Student: An arginine sits on a strand of this site, beside a run of hydrophobic residues. What protein is it part of? These are the sequences.

Target: MAETEQFLKLTHEGALTALNAGITKAAEMNQPQCISIVDNGGNLLAFIRMNGAFHMSMETSIRKARTAACYGDPSGGLMEGVDIKLAIGTDGQRINLPGGLPIIVDGHCIGGVGVGSGTGEQDREVAAAAIAAIPSSMSF

Starting binder: SDDEVEYRIGGVVYIFSIVVKDGKRYLYVEIRPEDDDDDYEILINITEQESDEPTDEIIKLLNRVVKKLKL

Predicted starting complex, target first:
């Protein structure tokens, strides 16, 4: 058993690539979005609020990204009741809303994307486009 | 403010500033189209950059935002 192991780090260049792809998808859908890209620790790497997107989605897109990165799963899939306990336990930094997707490369969760201001389905569609721009990322 | 830099390119106003939060340094960009009351807001983590100046990759992103969103 090894006490350490190598890991992959999402760079800011990778975050900009993902952000650009998300912007492109949101524009194609004619749906203004807030799009947040975070690293594995939930640190914001890149963000946009498109003209017309809700200001509240600036906060929720980041928290969706953090939620997805933390679990390694799409945001919004927590059981009722568990979601509230986790939100309280994380001082509101986790939210159980769809629109967040993890960035998983070669079995490593290296970050997350969070999208807000559309429907949950639209938000997830933009997030999927963003992560697809990262080579070898897992599809959702 | 003294920390803001404003550019006007093709009728679009860009305002750049540096935001420090939680030990991270961000380039904050506001893009305001000439005939619109709202703006676009961008944050890019530049903590690992030595300079506060936008890189070529950041400029490329900003140009695409303007081009795509005018359509």
């Amino acid at each position: 058993m090894a006490e350490t192991e190598q890991f992959l780090k999402l760079t800011h260049e990778g975050a900009l690539t993902a952000l650009n792809a998300g912007i492109t998808k949101a524009a194609e859908m004619n749906q203004p979005q807030c799009i947040s890209i975070v690293d594995n620790g939930g640190n914001l790497l890149a963000f946009i609020r498109m003209n017309g997107a809700f200001h509240m989605s600036m906060e929720t897109s980041i928290r969706k990204a953090r939620t997805a990165a933390c679990y390694g799963d799409p945001s919004g899939g927590l059981m009722e009741g568990v979601d509230i306990k986790l939100a309280i336990g994380t001082d509101g930094q986790r939210i159980n809303l769809p629109g967040g997707l993890p960035i998983i490369v070669d079995g490593h969760c290296i970050g997350g994307v969070g999208v807000g201001s559309g429907t949950g389905e639209q938000d997830r569609e933009v997030a999927a486009a963003a992560i697809a721009a990262i080579p070898s990322s897992m599809s959702f | 403010s003294d920390d803001e830099v404003e550019y006007r390119i093709g009728g679009v106003v860009y305002i750049f500033s540096i935001v420090v939060k939680d030990g991270k340094r961000y380039l904050y960009v506001e893009i305001r189209p000439e005939d619109d009351d709202d703006d676009y807001e961008i944050l890019i983590n530049i903590t690992e950059q030595e300079s506060d100046e936008p890189t070529d990759e950041i400029i490329k992103l900003l140009n695409r935002v303007v081009k795509k969103l005018k359509l």

Tutor: The target is a heme-binding protein from Pseudomonadota, and that residue is its Arg49. The 71-residue minibinder pairs its fourth strand with the target strand running from Leu45 to Arg49, while its helix lies against a target helix. All structures and binding outcomes here are computational estimates, and none has been measured.

Student: With the starting binder as the reference, what does isoleucine 58 to tyrosine do in its helix?

Tutor: That design is a poorer predicted binder. Ile58 only grazes target Leu16, and with tyrosine no reliable complex emerges. The larger ring may not fit between the helices.

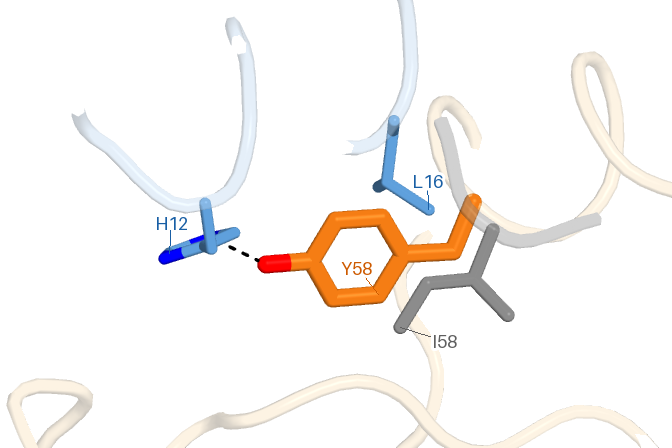
Isoleucine 58 to tyrosine, with the old side chain gray, the new one orange, and target His12 and Leu16 blue. These views use one predicted model apiece and draw its polar contacts as dashes; the text goes by what most predictions agree on, which may be fewer bonds.

Student: And aspartate 38 to tyrosine, in a loop?

Tutor: Also a poorer predicted binder. Asp38 forms a salt bridge with target Arg49, rests against target Asn51 and hydrogen-bonds to the backbone of target Gly52. The variant's placement is uncertain, but a neutral ring cannot supply that charge pairing.

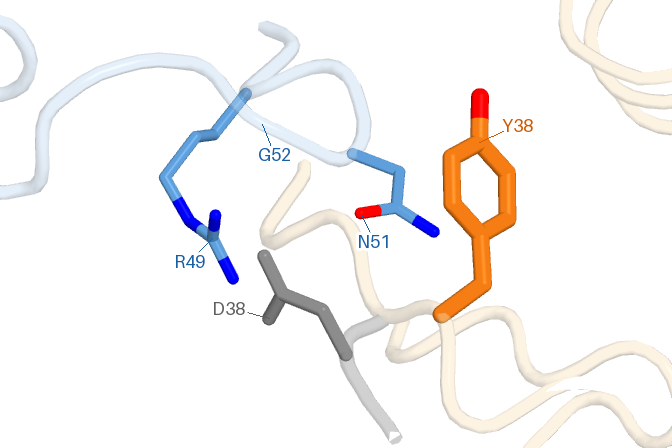
Aspartate 38 to tyrosine, overlaid on the reference pose, with target Arg49, Asn51 and Gly52.

Student: What about asparagine 45 to valine, on the fourth strand?

Tutor: It gives a poorer predicted binder, with no dependable pose. Asn45 pairs its backbone with target Leu45, and its side chain hydrogen-bonds to the backbone of target Leu44. Valine suits strands, but its side chain cannot make that bond.

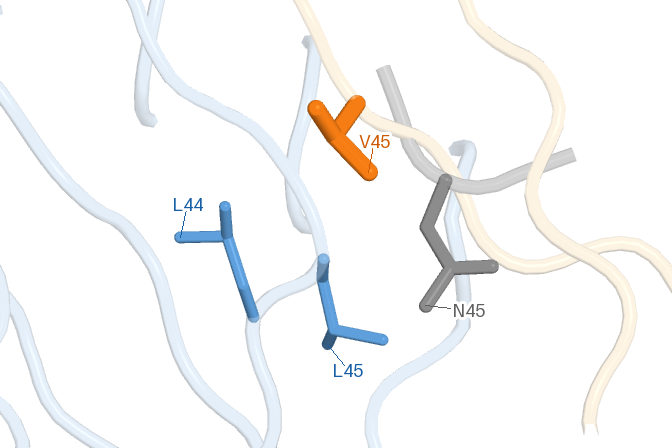
Asparagine 45 to valine, beside target Leu44 and Leu45.

Student: And asparagine 45 to threonine?

Tutor: This too is a poorer predicted binder that cannot be placed reliably. A hydroxyl seems insufficient. Threonine and valine both branch close to the backbone, a shape that may fit badly here.

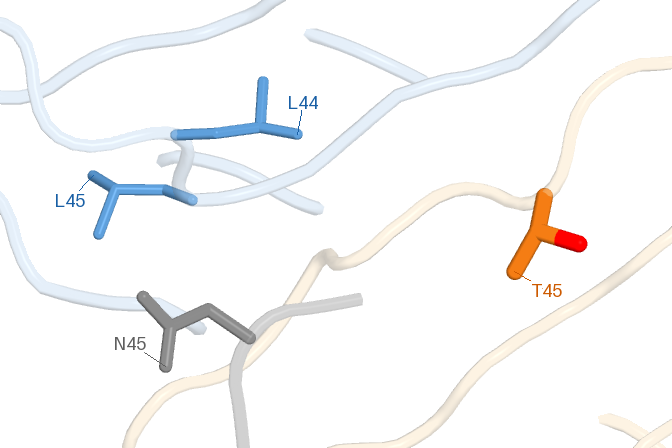
Asparagine 45 to threonine, overlaid on the reference pose, with target Leu44 and Leu45.

Student: How does glutamate 48 to glycine fare?

Tutor: The design is a poorer predicted binder. Binder Glu48 reaches from a loop to form a salt bridge with target Lys9. Glycine removes the charge and adds flexibility, and either might explain why no clear binding arrangement appears.

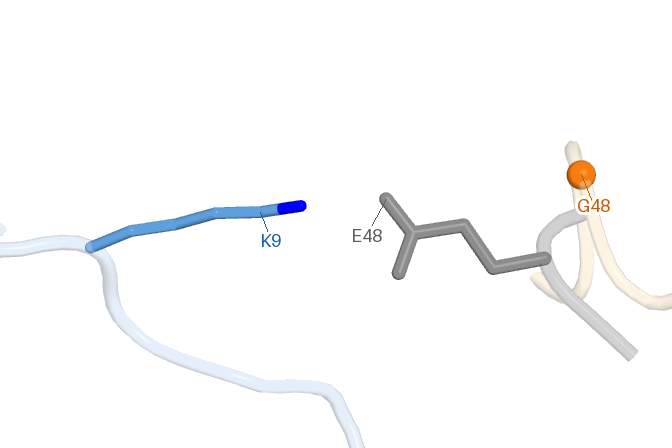
Glutamate 48 to glycine, near target Lys9.

Student: What about arginine 64 to aspartate, in the helix?

Tutor: That is a far better predicted binder, and it becomes the reference. Arg64 hardly meets target Asn20, whereas Asp64 hydrogen-bonds to it. Binder Lys68 also gains bonds to that asparagine's side chain and backbone, and binder Ile58 settles against target His12, although binder Asp39 loses a backbone bond to target Arg49. Replacing a positive charge with a negative one, a helical turn from Lys68, may help position the lysine.

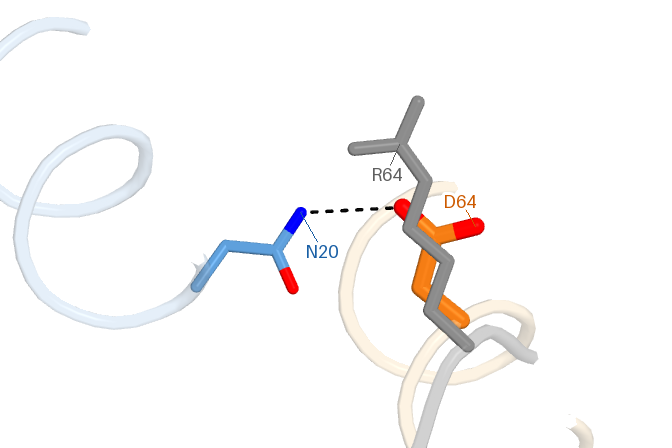
Arginine 64 to aspartate, beside target Asn20.

Student: And lysine 24 to glutamine, on the third strand?

Tutor: A better predicted binder results, so Gln24 is carried forward. Lys24 rests against target Asn43, which glutamine only brushes, while binder Tyr26 gains a hydrogen bond to the backbone of target Leu44. The benefit may come through that neighboring tyrosine.

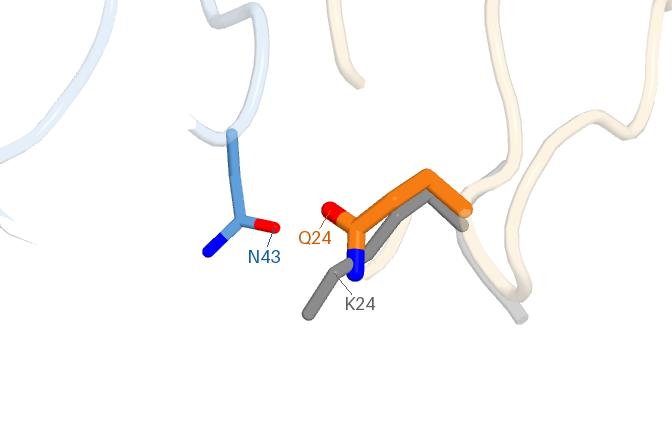
Lysine 24 to glutamine, beside target Asn43.

Student: What does leucine 61 to phenylalanine do?

Tutor: It makes a better predicted binder, which is the new reference. From the binder helix, Leu61 contacts target Asn20, while Phe61 reaches target Leu16 and Leu19 as well. The broad ring probably covers this hydrophobic face of the target helix more fully.

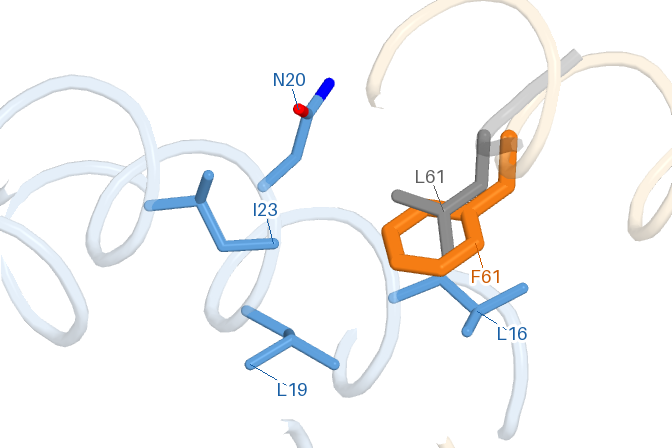
Leucine 61 to phenylalanine, with target Leu16, Leu19, Asn20 and Ile23.

Student: Back on the fourth strand, what about asparagine 45 to aspartate?

Tutor: Predicted binding is about the same, so Asn45 stays. Aspartate keeps the pairing and packing with target Leu45, loses the bond to target Leu44 and gains a backbone bond to target His12. Target Leu44 picks up a bond from binder Gln24 but loses contact with binder Leu43. Aspartate shares asparagine's shape, unlike valine and threonine, which suggests that shape matters more than charge here.

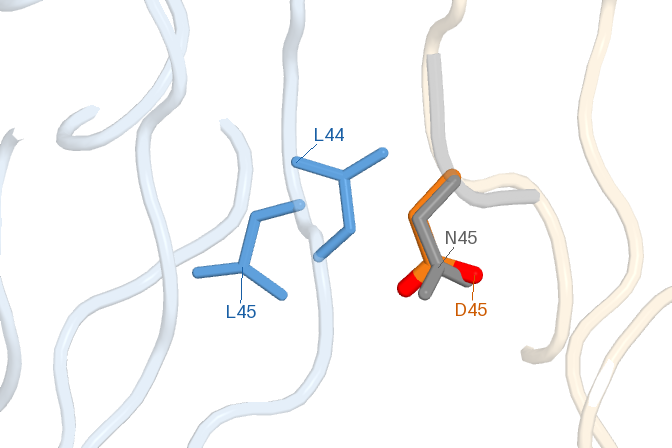
Asparagine 45 to aspartate, beside target Leu44 and Leu45.

Student: And isoleucine 42 to tyrosine, on the same strand?

Tutor: This design is a far poorer predicted binder. Both side chains lie against target Ile48, and binder Lys68 loses its contact with target Ile23. The bulky ring might disturb the neighboring helices, but the contacts do not explain so large a drop.

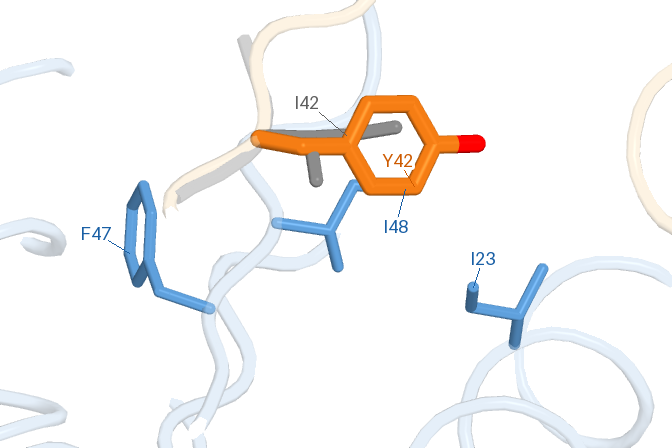
Isoleucine 42 to tyrosine, with target Ile23, Phe47 and Ile48.

Student: What happens with aspartate 39 to tyrosine?

Tutor: It is a comparable predicted binder, and the reference stands. In the loop, Asp39 has a salt bridge to target Arg49 and a backbone bond to target Asn51. Tyr39 instead bonds to the arginine through its backbone, so this salt bridge appears dispensable.

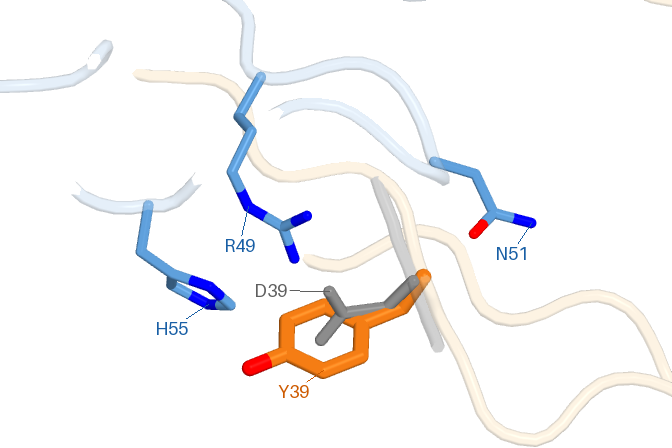
Aspartate 39 to tyrosine, with target Arg49, Asn51 and His55.

Student: And isoleucine 44 to asparagine?

Tutor: A far poorer predicted binder, without a trustworthy pose. Binder Ile44 extends from the fourth strand to touch target Leu16. Burying a polar amide against that leucine is probably costly, and asparagine also favors strands less than isoleucine does.

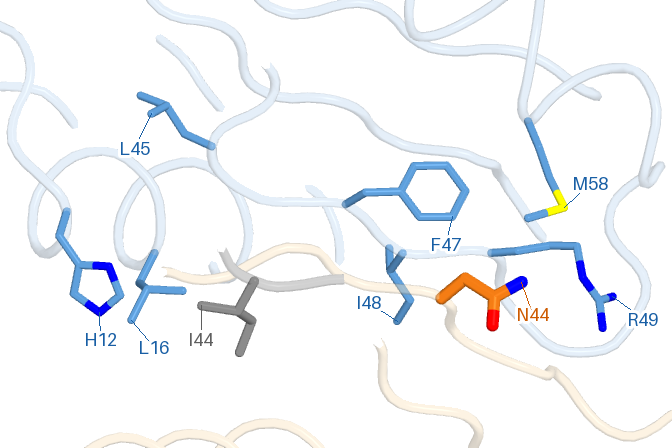
Isoleucine 44 to asparagine, overlaid on the reference pose, with target residues including His12, Leu16, Leu45 and Phe47.

Student: How about tyrosine 40 to valine?

Tutor: That substitution yields a better predicted binder and joins the reference. Tyr40 contacts target Met50 and Asn51, and Val40 keeps both while adding target Ile48. Binder Phe61 now reaches target Ile23, which binder Lys68 lets go, and binder Leu69 meets target Met50. A compact residue on this strand may let the binder helix settle more snugly.

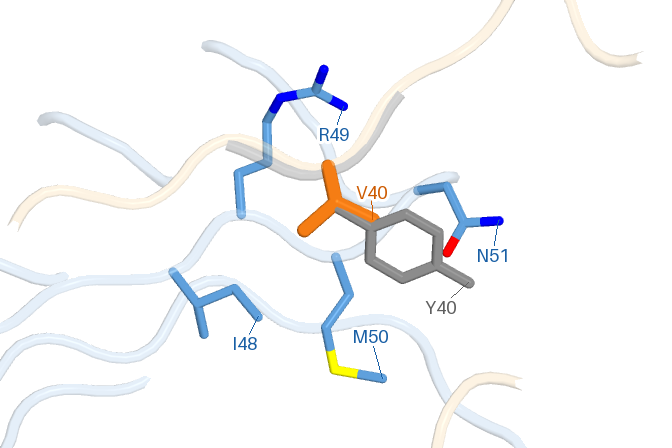
Tyrosine 40 to valine, with target Ile48, Arg49, Met50 and Asn51.

Student: Next door, what does glutamate 41 to aspartate do?

Tutor: It leaves predicted binding essentially unchanged. Glu41 has backbone pairing and a salt bridge with target Arg49, and lies against both that arginine and target Met58. The shorter aspartate keeps the pairing and the bridge, giving up the packing at no evident cost.

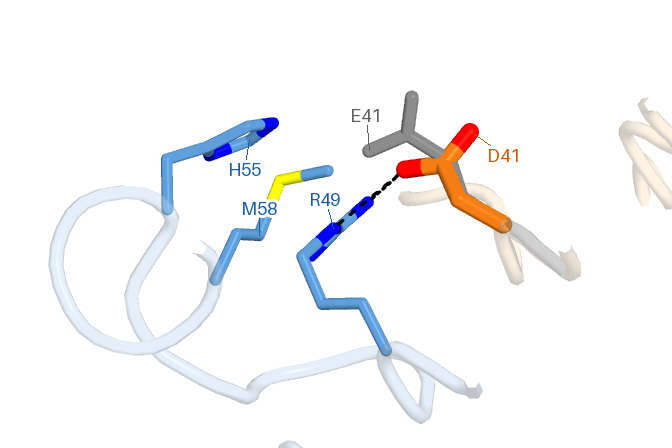
Glutamate 41 to aspartate, with target Arg49, His55 and Met58.

Student: And glutamate 41 to tryptophan?

Tutor: Again a similar predicted binder. Tryptophan loses the salt bridge but keeps the backbone pairing and spreads across target Arg49, His55 and Met58. Binder Val40 loses touch with target Met50. The extra surface brings no net gain.

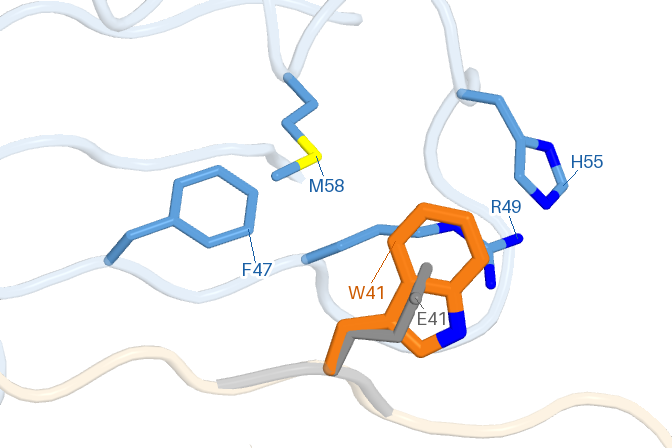
Glutamate 41 to tryptophan, with target Phe47, Arg49, His55 and Met58.

Student: What about glutamate 41 to glycine?

Tutor: As a predicted binder it is level with the reference, which keeps Glu41. Only the backbone pairing with target Arg49 remains at this position. Binder Asp38 also loses its bonds to target Arg49 and Gly52, and binder Val40 its contact with target Met50. Every residue tried at 41 preserves the backbone pairing, so that is probably what counts.

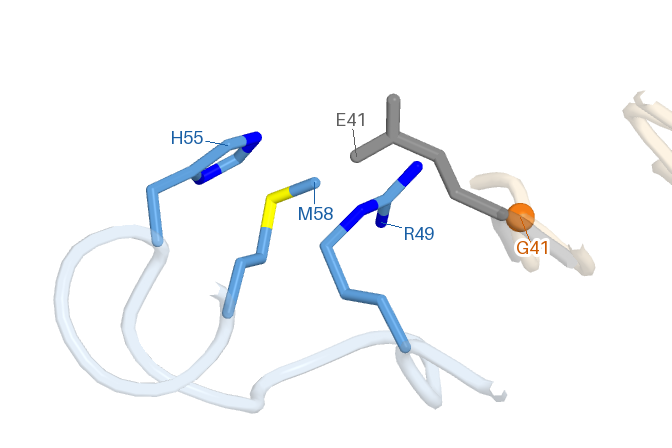
Glutamate 41 to glycine, with target Arg49, His55 and Met58.

Student: And glutamate 57 to histidine, in the helix?

Tutor: It is neither a better nor a poorer predicted binder, so Glu57 stays. Both residues contact target Glu13 and Leu16. Histidine removes the negative charge near target Glu13, and binder Asn45 gains a backbone bond to target His12, but binder Asp38 loses its bonds to target Arg49 and Gly52. These changes may cancel.

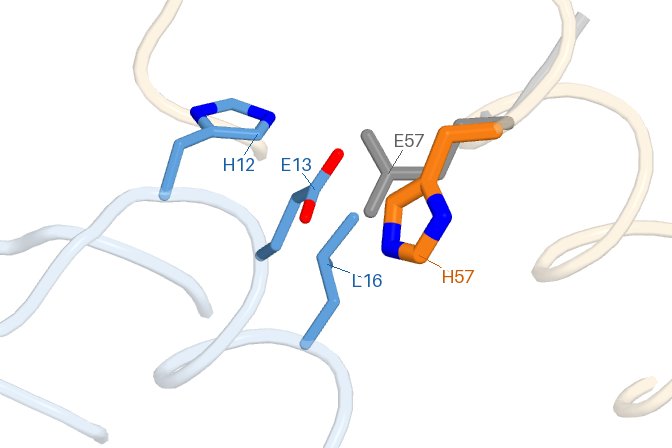
Glutamate 57 to histidine, with target His12, Glu13 and Leu16.

Student: Which design is best overall?

Tutor: The one combining arginine 64 to aspartate, lysine 24 to glutamine, leucine 61 to phenylalanine and tyrosine 40 to valine. It is a far better predicted binder than the start, with a confidently modelled interface.

Its sequence is: SDDEVEYRIGGVVYIFSIVVKDGQRYLYVEIRPEDDDDDVEILINITEQESDEPTDEIIKFLNDVVKKLKL

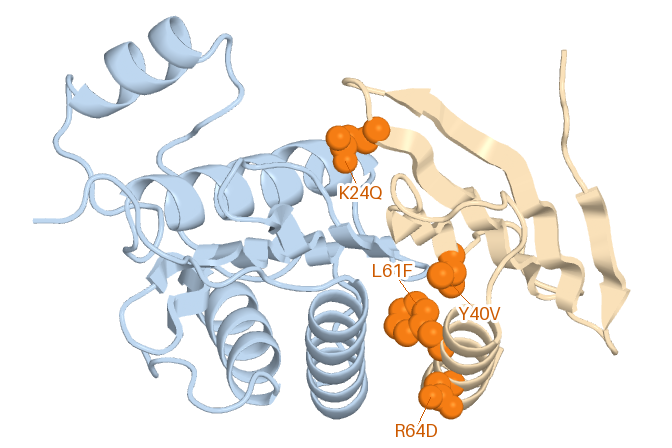
The final complex, with the target pale blue, the binder pale orange and the substituted side chains as orange spheres.

Student: So what does this target want from a binder?

Tutor: The predictions favor a strand whose backbone pairs with target Leu45, Phe47 and Arg49, carrying compact hydrophobic residues at binder positions 40, 42 and 44, and asparagine or aspartate at 45. They prefer glutamine to lysine at 24. On the binder helix, they favor phenylalanine at 61, covering target Leu16, Leu19 and Ile23, and aspartate at 64. That aspartate's own hydrogen bond is absent from the final model, where binder Lys68 bonds to target Asn20 and Thr24, so its value may be indirect.

Binder Asp38 and Glu48, facing target Arg49 and Lys9, look worth keeping, while binder positions 39, 41 and 57 tolerate the substitutions tried. The predictions argue against giving the binder tyrosine at 38, 42 or 58, asparagine at 44, valine or threonine at 45, or glycine at 48.